Water competes for every hydrogen bond on an exposed protein surface, so a binder must cover the greasy patches without stranding the polar groups beside them. The site considered here, on an HDIG domain-containing protein from Gammaproteobacteria, poses this problem: leucines and a methionine lie among a glutamate, a glutamine and the open backbone of a loop.

The target sequence is: MSDIIKEIEALYLDYGSQTYEEKCSQLQHAQQCGTLAIEQGFDDELALAAFLHDIGHFIAQRNNTKGFTDFGHPAHDNIGAAFLAKHGFSRRIVMLVKEHVKVKRYLAASQPGYLEQLSHASKITLTQQGGAMTAQEVENYQKIAHLKDILTLRTLDDSGKLPQMTCKPLSYWLIQIAEHLRCK

The starting binder is a nanobody (VHH) with this sequence: QVQLVESGGRLVQTGGSLRLSCAASGDLSNIRRMGWFRQAPGKEREFVAAIFRRTGSTYYADSVAGRFTISRDNAKNTVALQMNSLKPEDTAIYYCAANRDVLRPNEWDYWGQGTQVTVSS

Computed backbone of the complex, before any changes:
Amino acid sequence: MSDIIKEIEALYLDYGSQTYEEKCSQLQHAQQCGTLAIEQGFDDELALAAFLHDIGHFIAQRNNTKGFTDFGHPAHDNIGAAFLAKHGFSRRIVMLVKEHVKVKRYLAASQPGYLEQLSHASKITLTQQGGAMTAQEVENYQKIAHLKDILTLRTLDDSGKLPQMTCKPLSYWLIQIAEHLRCK
Amino acid sequence: QVQLVESGGRLVQTGGSLRLSCAASGDLSNIRRMGWFRQAPGKEREFVAAIFRRTGSTYYADSVAGRFTISRDNAKNTVALQMNSLKPEDTAIYYCAANRDVLRPNEWDYWGQGTQVTVSS
Repeated sequence: MSDIIKEIEALYLDYGSQTYEEKCSQLQHAQQCGTLAIEQGFDDELALAAFLHDIGHFIAQRNNTKGFTDFGHPAHDNIGAAFLAKHGFSRRIVMLVKEHVKVKRYLAASQPGYLEQLSHASKITLTQQGGAMTAQEVENYQKIAHLKDILTLRTLDDSGKLPQMTCKPLSYWLIQIAEHLRCK
Repeated sequence: QVQLVESGGRLVQTGGSLRLSCAASGDLSNIRRMGWFRQAPGKEREFVAAIFRRTGSTYYADSVAGRFTISRDNAKNTVALQMNSLKPEDTAIYYCAANRDVLRPNEWDYWGQGTQVTVSS
């Protein structure tokens, strides 16, 4: 097992039991998001991005990065994306992880009913992240490259909070990570 | 179109066991998830259990976790609910349901007619 695979395993084992005020642990959330991507028939790279998208919380905690709240770290998207980029993950995975927080603000402004369906924790973090986008921000954001992928990952993130869902285990995702890094 | 037909509902005593079955027919190509809901007299319909088509992943309502087991037979297009350690509060009409989009968990597209389960003390 390569050094990076062991490092990622340790991050999930050491920090993944936290809930950040959601109904499931962060490890369960990651497993659910990845498993739901498989169930919907999305490609392996998107499923892997869904599994990895919150890894930045664990990195921030390990590094004692200031700013942690009961709801995790508000910059976990950027922290996770930087970590994945440093270790050779594809640009697509890095971009998906980086954008998954900001797109929540987009959906809150642009999709009727989206705000009402958010979990309590997600509503609180939305406010901490700047709230729903303005009309000008929506206009600009809707033109960005790869918006469809970004929206898809956000929908997986919002969906991965099922009670006690059986999922692909951490060992499966570690194998997928190893395959991803080998093929690059 | 998809058609769902439940069977197996009956009267049982507290502590007993019962197995419900749901037969699916029609065009099942877009079905992603099947599950069970129940509705007791005077209450809203509530989620019981679900199983995903591709991975066989399952999840349960807290009230039945550990007592009920959902399973499937993809060759026969059936889904079953094994109910153990039954309690009077499990008394309800049980509905089979199917869903085409796992990312819309509250949008169950197809429903059976229901089968009555009565648990007596």

All structures and effects on binding described here are computed, and none has been tested by experiment. Residues are numbered sequentially along each chain, not by an antibody scheme.

At the outset, the nanobody's CDR2 loop spans the target helix carrying Leu36 and Glu39 and the target loop from Leu162 to Lys168. CDR3 meets the same helix around Gln40 and reaches target Phe42, Thr155 and Leu156. Each round mutates the best design so far, called the reference, and is judged against it.

Round 1 combines Phe52Gln and Arg54Tyr in CDR2, and predicted affinity is far lower. In the reference, binder Phe52 lies against target Leu36, Glu39, Leu162 and Met165, while binder Arg54 touches Glu39 and hydrogen-bonds to it through the backbone. The variant cannot be placed reliably on the target. Putting a polar amide on a largely hydrophobic patch is a plausible cost, but the effects of the two mutations cannot be separated.

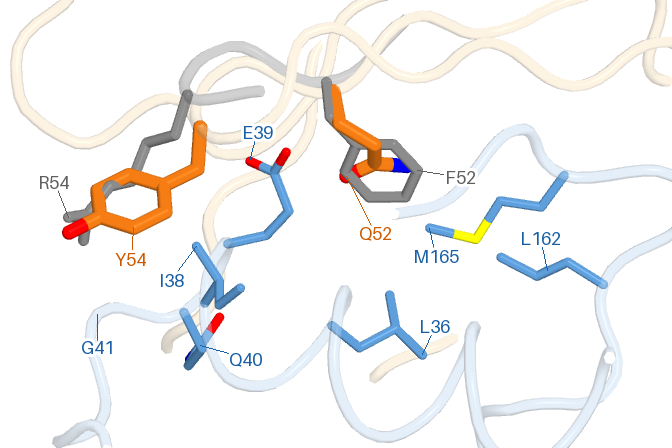
Phe52Gln and Arg54Tyr are laid onto the earlier pose, with old side chains in gray, new ones in orange and target residues, including Leu36, Glu39 and Met165, in blue. Throughout, dashed lines are the polar contacts of just the one model drawn; a bond that most other predictions lack is treated as absent in the text.

Round 2 makes Ser57Asp in CDR2, which is predicted to be severely damaging. The serine hydrogen-bonds to the backbone of target Thr166, and the aspartate variant yields no trustworthy arrangement of the complex. A carboxylate cannot donate a hydrogen bond as a hydroxyl does, and its charge may also be unwelcome near target Glu39.

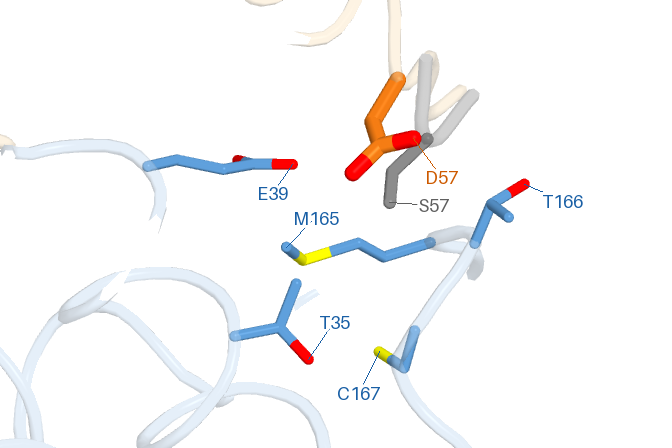
Ser57Asp is shown with target Glu39, Met165 and Thr166.

Round 3 tests Thr58Tyr in CDR2 and gives a far better predicted binder, which becomes the reference. The threonine engages target Thr166 through its own backbone. Tyrosine keeps that hydrogen bonding and also lays its side chain against Thr166. The gain probably comes from covering more surface around an existing anchor.

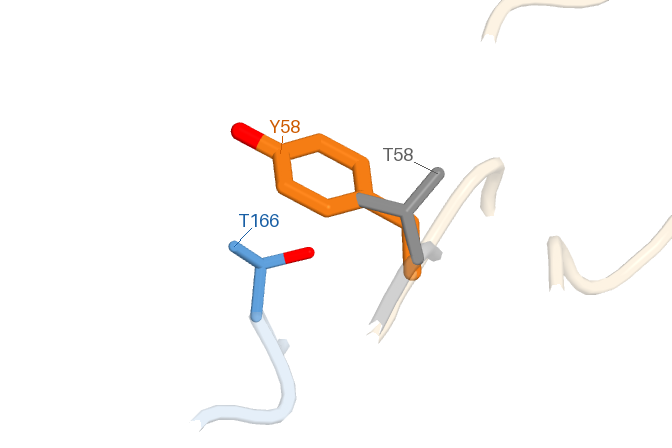
Thr58Tyr is shown beside target Thr166.

Round 4 introduces Val102Tyr in CDR3, and predicted affinity falls sharply. Valine nestles against target Leu36, Glu39 and Gln40, whereas tyrosine retains only the backbone hydrogen bond to Gln40. Binder Arg54 and Asp101 also lose hydrogen bonds to this helix, although binder Ser57 gains one. The ring appears too large for the space that valine fills.

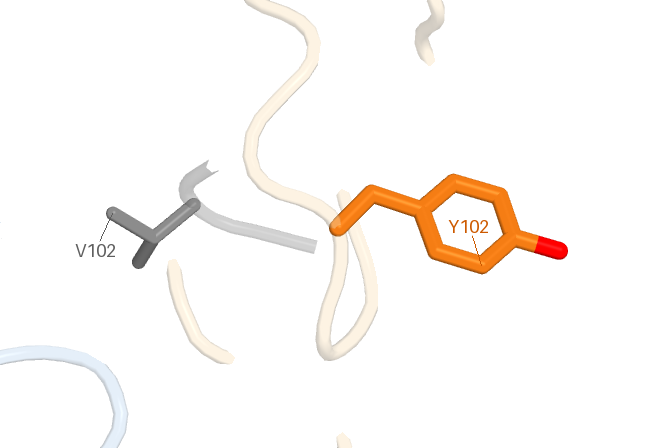
Val102Tyr is shown with the old binder laid onto the new pose and no target residue near enough to draw.

Round 5 tries Ser57Gln, which is predicted to be tolerated without clear gain, so serine stays. Glutamine hydrogen-bonds to target Thr166 and the backbone of Cys167, and rests against both. Fixing a flexible side chain in place may cost as much as these contacts return. Since a longer neutral residue fits, aspartate's problem is more likely charge than size.

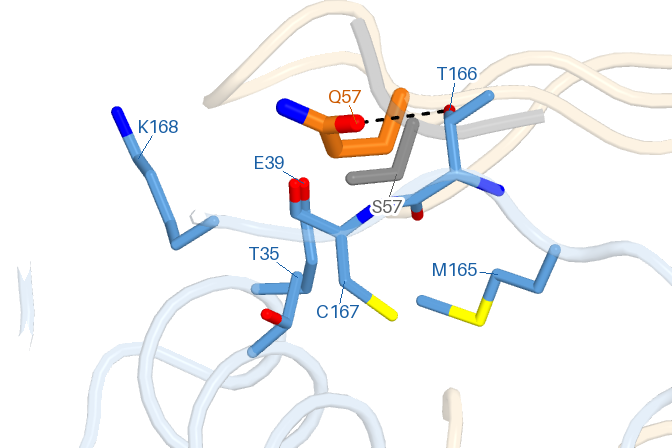
Ser57Gln is shown near target Thr166, Cys167 and Lys168.

Round 6 places Arg32Tyr in CDR1, and the result is a much poorer predicted binder. Arginine only grazes target Glu39 and Gln40, and tyrosine grazes Glu39 alone. Binder Asp101 also loses its hydrogen bond to Gln40. Such small changes hardly explain so large an effect, though the arginine's charge may attract Glu39 without close contact.

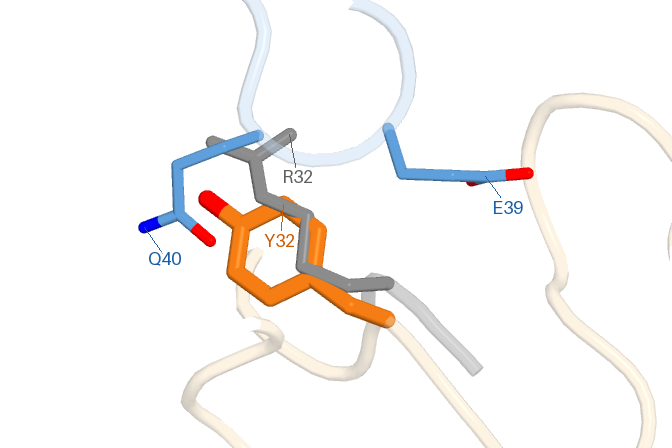
Arg32Tyr is shown with target Glu39 and Gln40.

Round 7 makes Tyr59Val in CDR2, and predicted affinity is lower. The tyrosine spans target Leu162 and Met165, but valine reaches only Met165. New contacts, from binder Asp62 to target Gln164 and from binder Leu103 to target Gln40, apparently do not make up for the reduced hydrophobic cover.

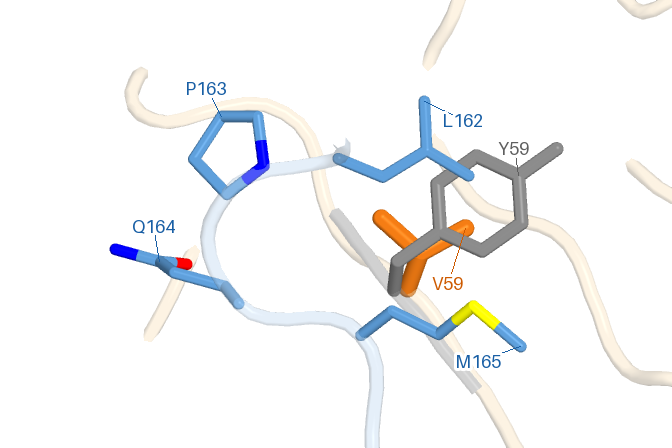
Tyr59Val is shown along the target loop from Leu162 to Met165.

Round 8 tests Phe52Ile, a mutation predicted to be highly damaging. Phenylalanine contacts target Leu36, Glu39 and Met165 in the reference, while the isoleucine variant has no dependable modelled position. Hydrophobicity alone is evidently insufficient. Isoleucine branches next to the backbone, which may crowd this spot or disturb the loop.

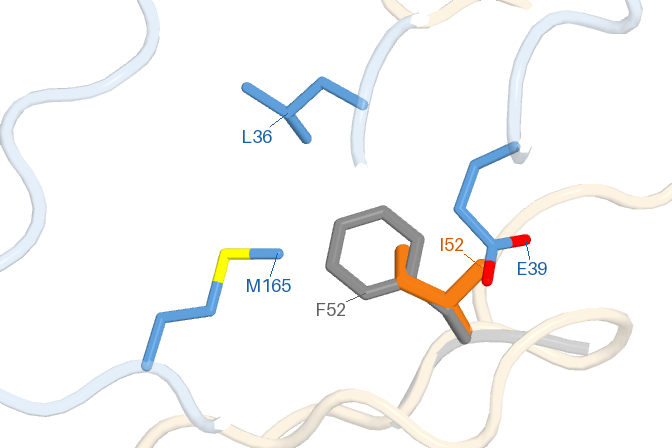
Phe52Ile is laid onto the earlier pose beside target Leu36, Glu39 and Met165.

Round 9 tests Phe52Leu, which is predicted to be advantageous and joins Tyr58 in the reference. Leucine keeps target Glu39 and Met165 but gives up Leu36. Binder Arg53 gains a backbone hydrogen bond to Glu39 and binder Ser57 now touches Met165, while binder Asp101 loses its bond to target Gln40. Smaller than phenylalanine and branched farther out than isoleucine, leucine may let CDR2 settle more closely.

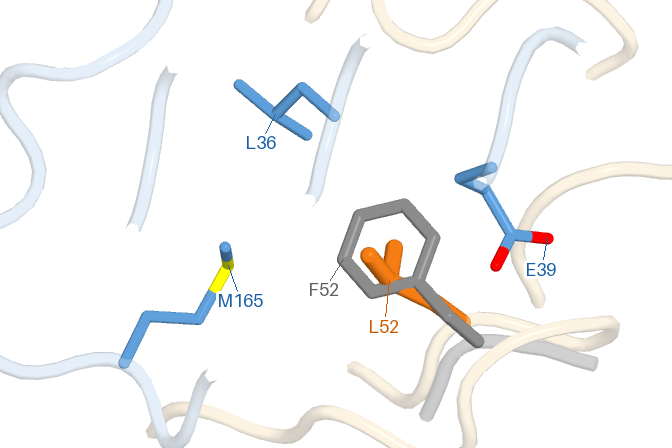
Phe52Leu is shown with target Leu36, Glu39 and Met165.

Round 10 introduces Val102Met and yields a poorer predicted binder. Both residues touch target Leu36 and make a backbone hydrogen bond to target Gln40, but methionine leans against Glu39 where valine, in this reference, leans against Gln40. Together with the tyrosine result, this suggests a preference for a compact side chain.

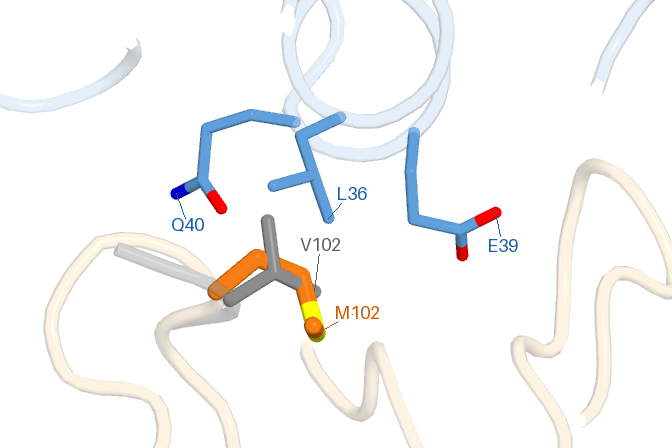
Val102Met is shown against target Leu36, Glu39 and Gln40.

Round 11 combines Thr55Val in CDR2 with Pro105Ile in CDR3. Predicted affinity is higher, and both are carried forward. Valine loses threonine's side-chain hydrogen bond to target Glu39 but keeps the backbone bond and the contacts with target Thr35, Ile38 and Glu39. Proline scarcely reaches target Ser159, whereas isoleucine rests on target Leu162. Binder Arg32 gains a hydrogen bond to the Glu39 backbone, and the backbone of binder Arg100 gains one to target Gln40. Added hydrophobic contact is a reasonable explanation, but the credit belongs to the pair.

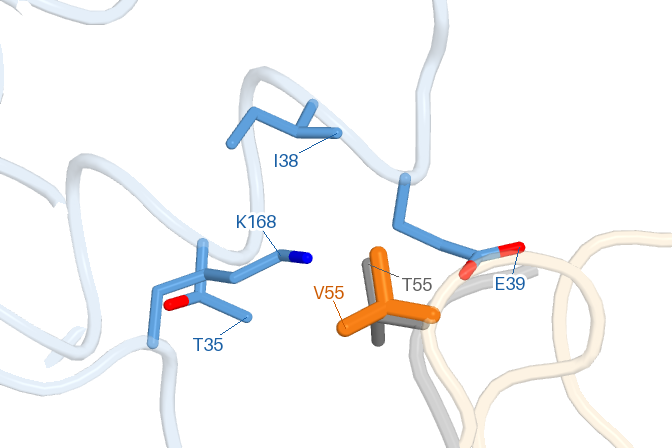
Thr55Val is shown among target Thr35, Ile38, Glu39 and Lys168.

Round 12 makes Arg53Gly in CDR2, and predicted affinity is much lower. The backbone hydrogen bond from this position to target Glu39 disappears, and binder Arg32 loses its hold on Glu39 and Gln40. Binder residues 54 to 56 pick up other contacts, suggesting a shifted loop. A backbone interaction can depend on the side chain, here perhaps because glycine allows too much flexibility.

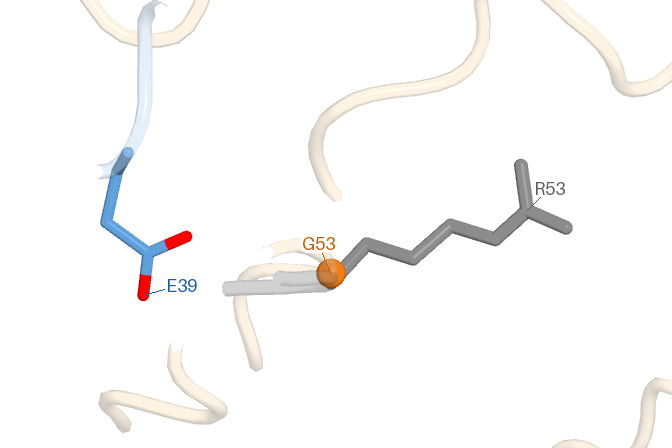
Arg53Gly is shown beside target Glu39.

Round 13 pairs Asp101Tyr with Val102Thr in CDR3, giving a far poorer predicted binder. Position 101 makes only marginal contact with target Gln40 either way. Threonine loses valine's contacts with target Leu36, Glu39 and Gln40 and merely brushes Thr155, while binder Ile105 leaves target Leu162. A hydroxyl may suit this spot less well than a methyl, although the tyrosine could also be responsible.

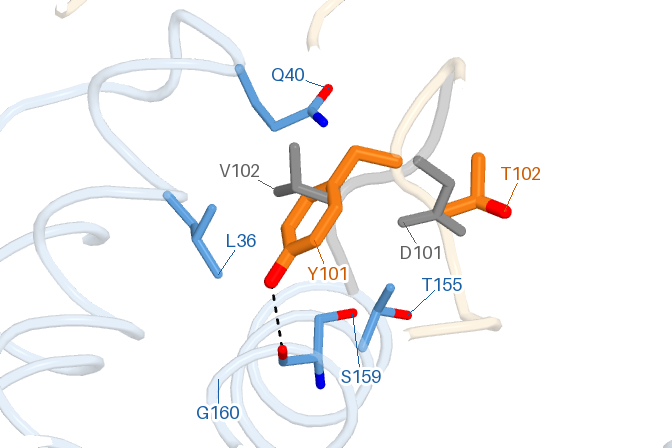
Asp101Tyr and Val102Thr are shown near target Leu36, Gln40 and Thr155, with the old binder laid onto the new pose.

Round 14 applies Leu52Phe and Val55Thr, restoring two starting residues, and the combination is predicted to be damaging. Phenylalanine regains target Leu36 and threonine regains its hydrogen bond to target Glu39, with further contacts appearing elsewhere. However, binder Arg32 and Arg53 both lose hydrogen bonds to Glu39. Which contacts form seems to matter more than how many.

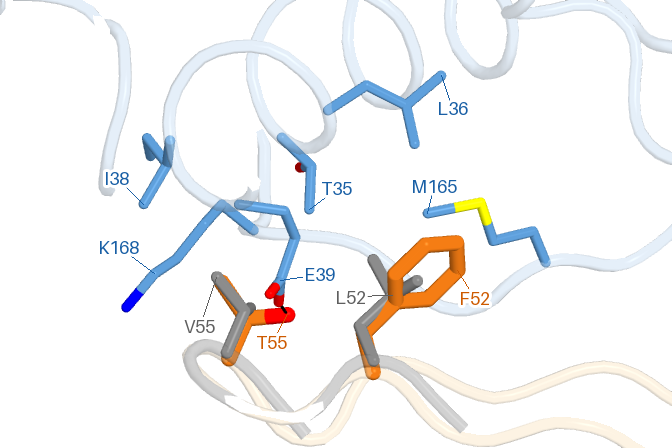
Leu52Phe and Val55Thr are shown with target Thr35, Leu36, Glu39 and Met165.

Round 15 tries Tyr58Asn, and predicted affinity is essentially unchanged, so tyrosine stays. Asparagine preserves the backbone hydrogen bonding to target Thr166 and replaces the ring contact with a side-chain hydrogen bond. The advantage over threonine in round 3 may therefore reflect a side chain that engages Thr166, whether or not it is aromatic.

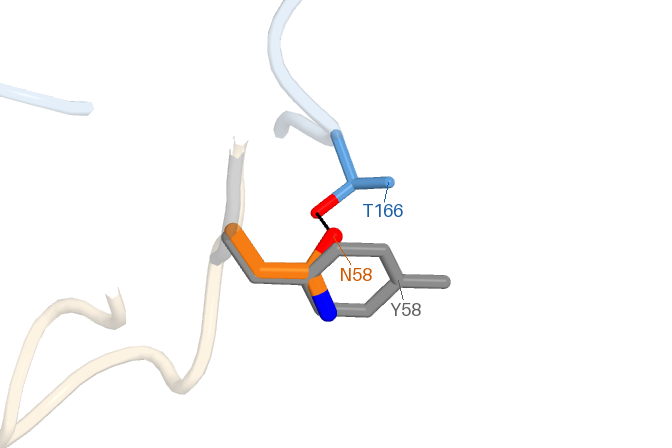
Tyr58Asn is shown beside target Thr166.

Round 16 makes Leu52Phe alone, and predicted affinity is lower. The ring again reaches target Leu36, and the backbones of binder Gly56 and Ser57 gain hydrogen bonds to target Glu39. As in round 14, binder Arg32 and Arg53 lose theirs. This happens with binder Val55 still present, supporting the inference that leucine helps through the way it positions its neighbours.

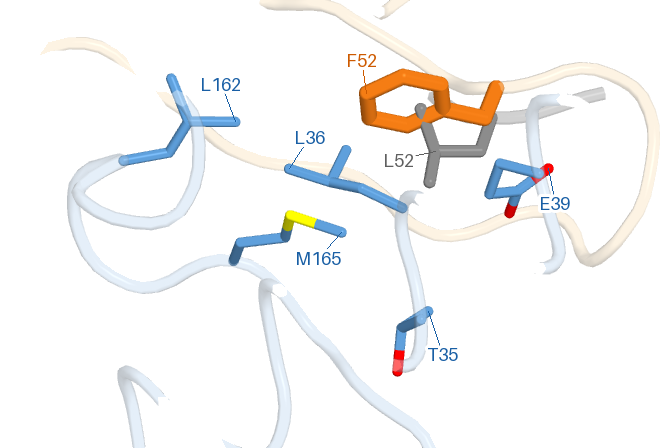
Leu52Phe is shown with target Leu36, Glu39, Leu162 and Met165.

The best design overall is the reference from round 11, carrying Phe52Leu, Thr55Val, Thr58Tyr and Pro105Ile. It is a far better predicted binder than the starting nanobody, and its interface is modelled with confidence.

Its sequence is: QVQLVESGGRLVQTGGSLRLSCAASGDLSNIRRMGWFRQAPGKEREFVAAILRRVGSYYYADSVAGRFTISRDNAKNTVALQMNSLKPEDTAIYYCAANRDVLRINEWDYWGQGTQVTVSS

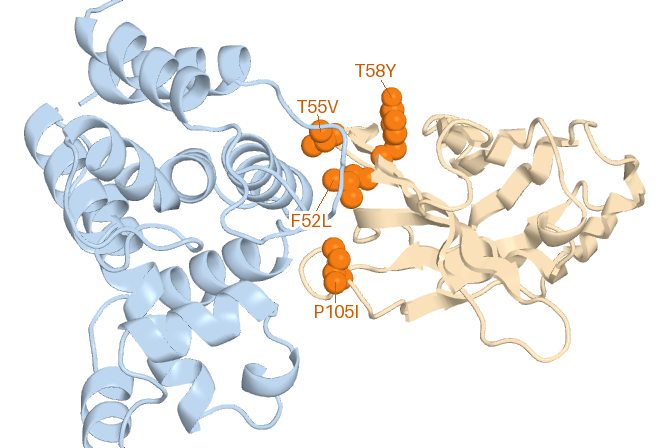
The final complex is shown with the target in pale blue, the binder in pale orange and the side chains that differ from the start as orange spheres.

For this target, the predictions favor a binder that surrounds target Glu39 and Gln40 with hydrogen bonds, largely from its own backbone, while also holding target Thr166. On the binder, they favor arginine at 32 and 53, leucine at 52 and compact, nonpolar valine at 102. Position 57 suits a neutral polar residue such as serine or glutamine, and 58 suits one that engages Thr166, such as tyrosine or asparagine. Binder Tyr59 covers target Leu162 and Met165, and binder Val55 and Ile105 are favored as a pair. Binder Leu103 covers the patch around target Phe42, though no alternative is tested.

The predictions argue against negative charge at binder position 57, glycine at 53, tyrosine at 32, isoleucine at 52, a short side chain at 59 and a long or bulky one at 102. Polar replacements at 52 and 102 also look risky, although that evidence comes only from paired mutations.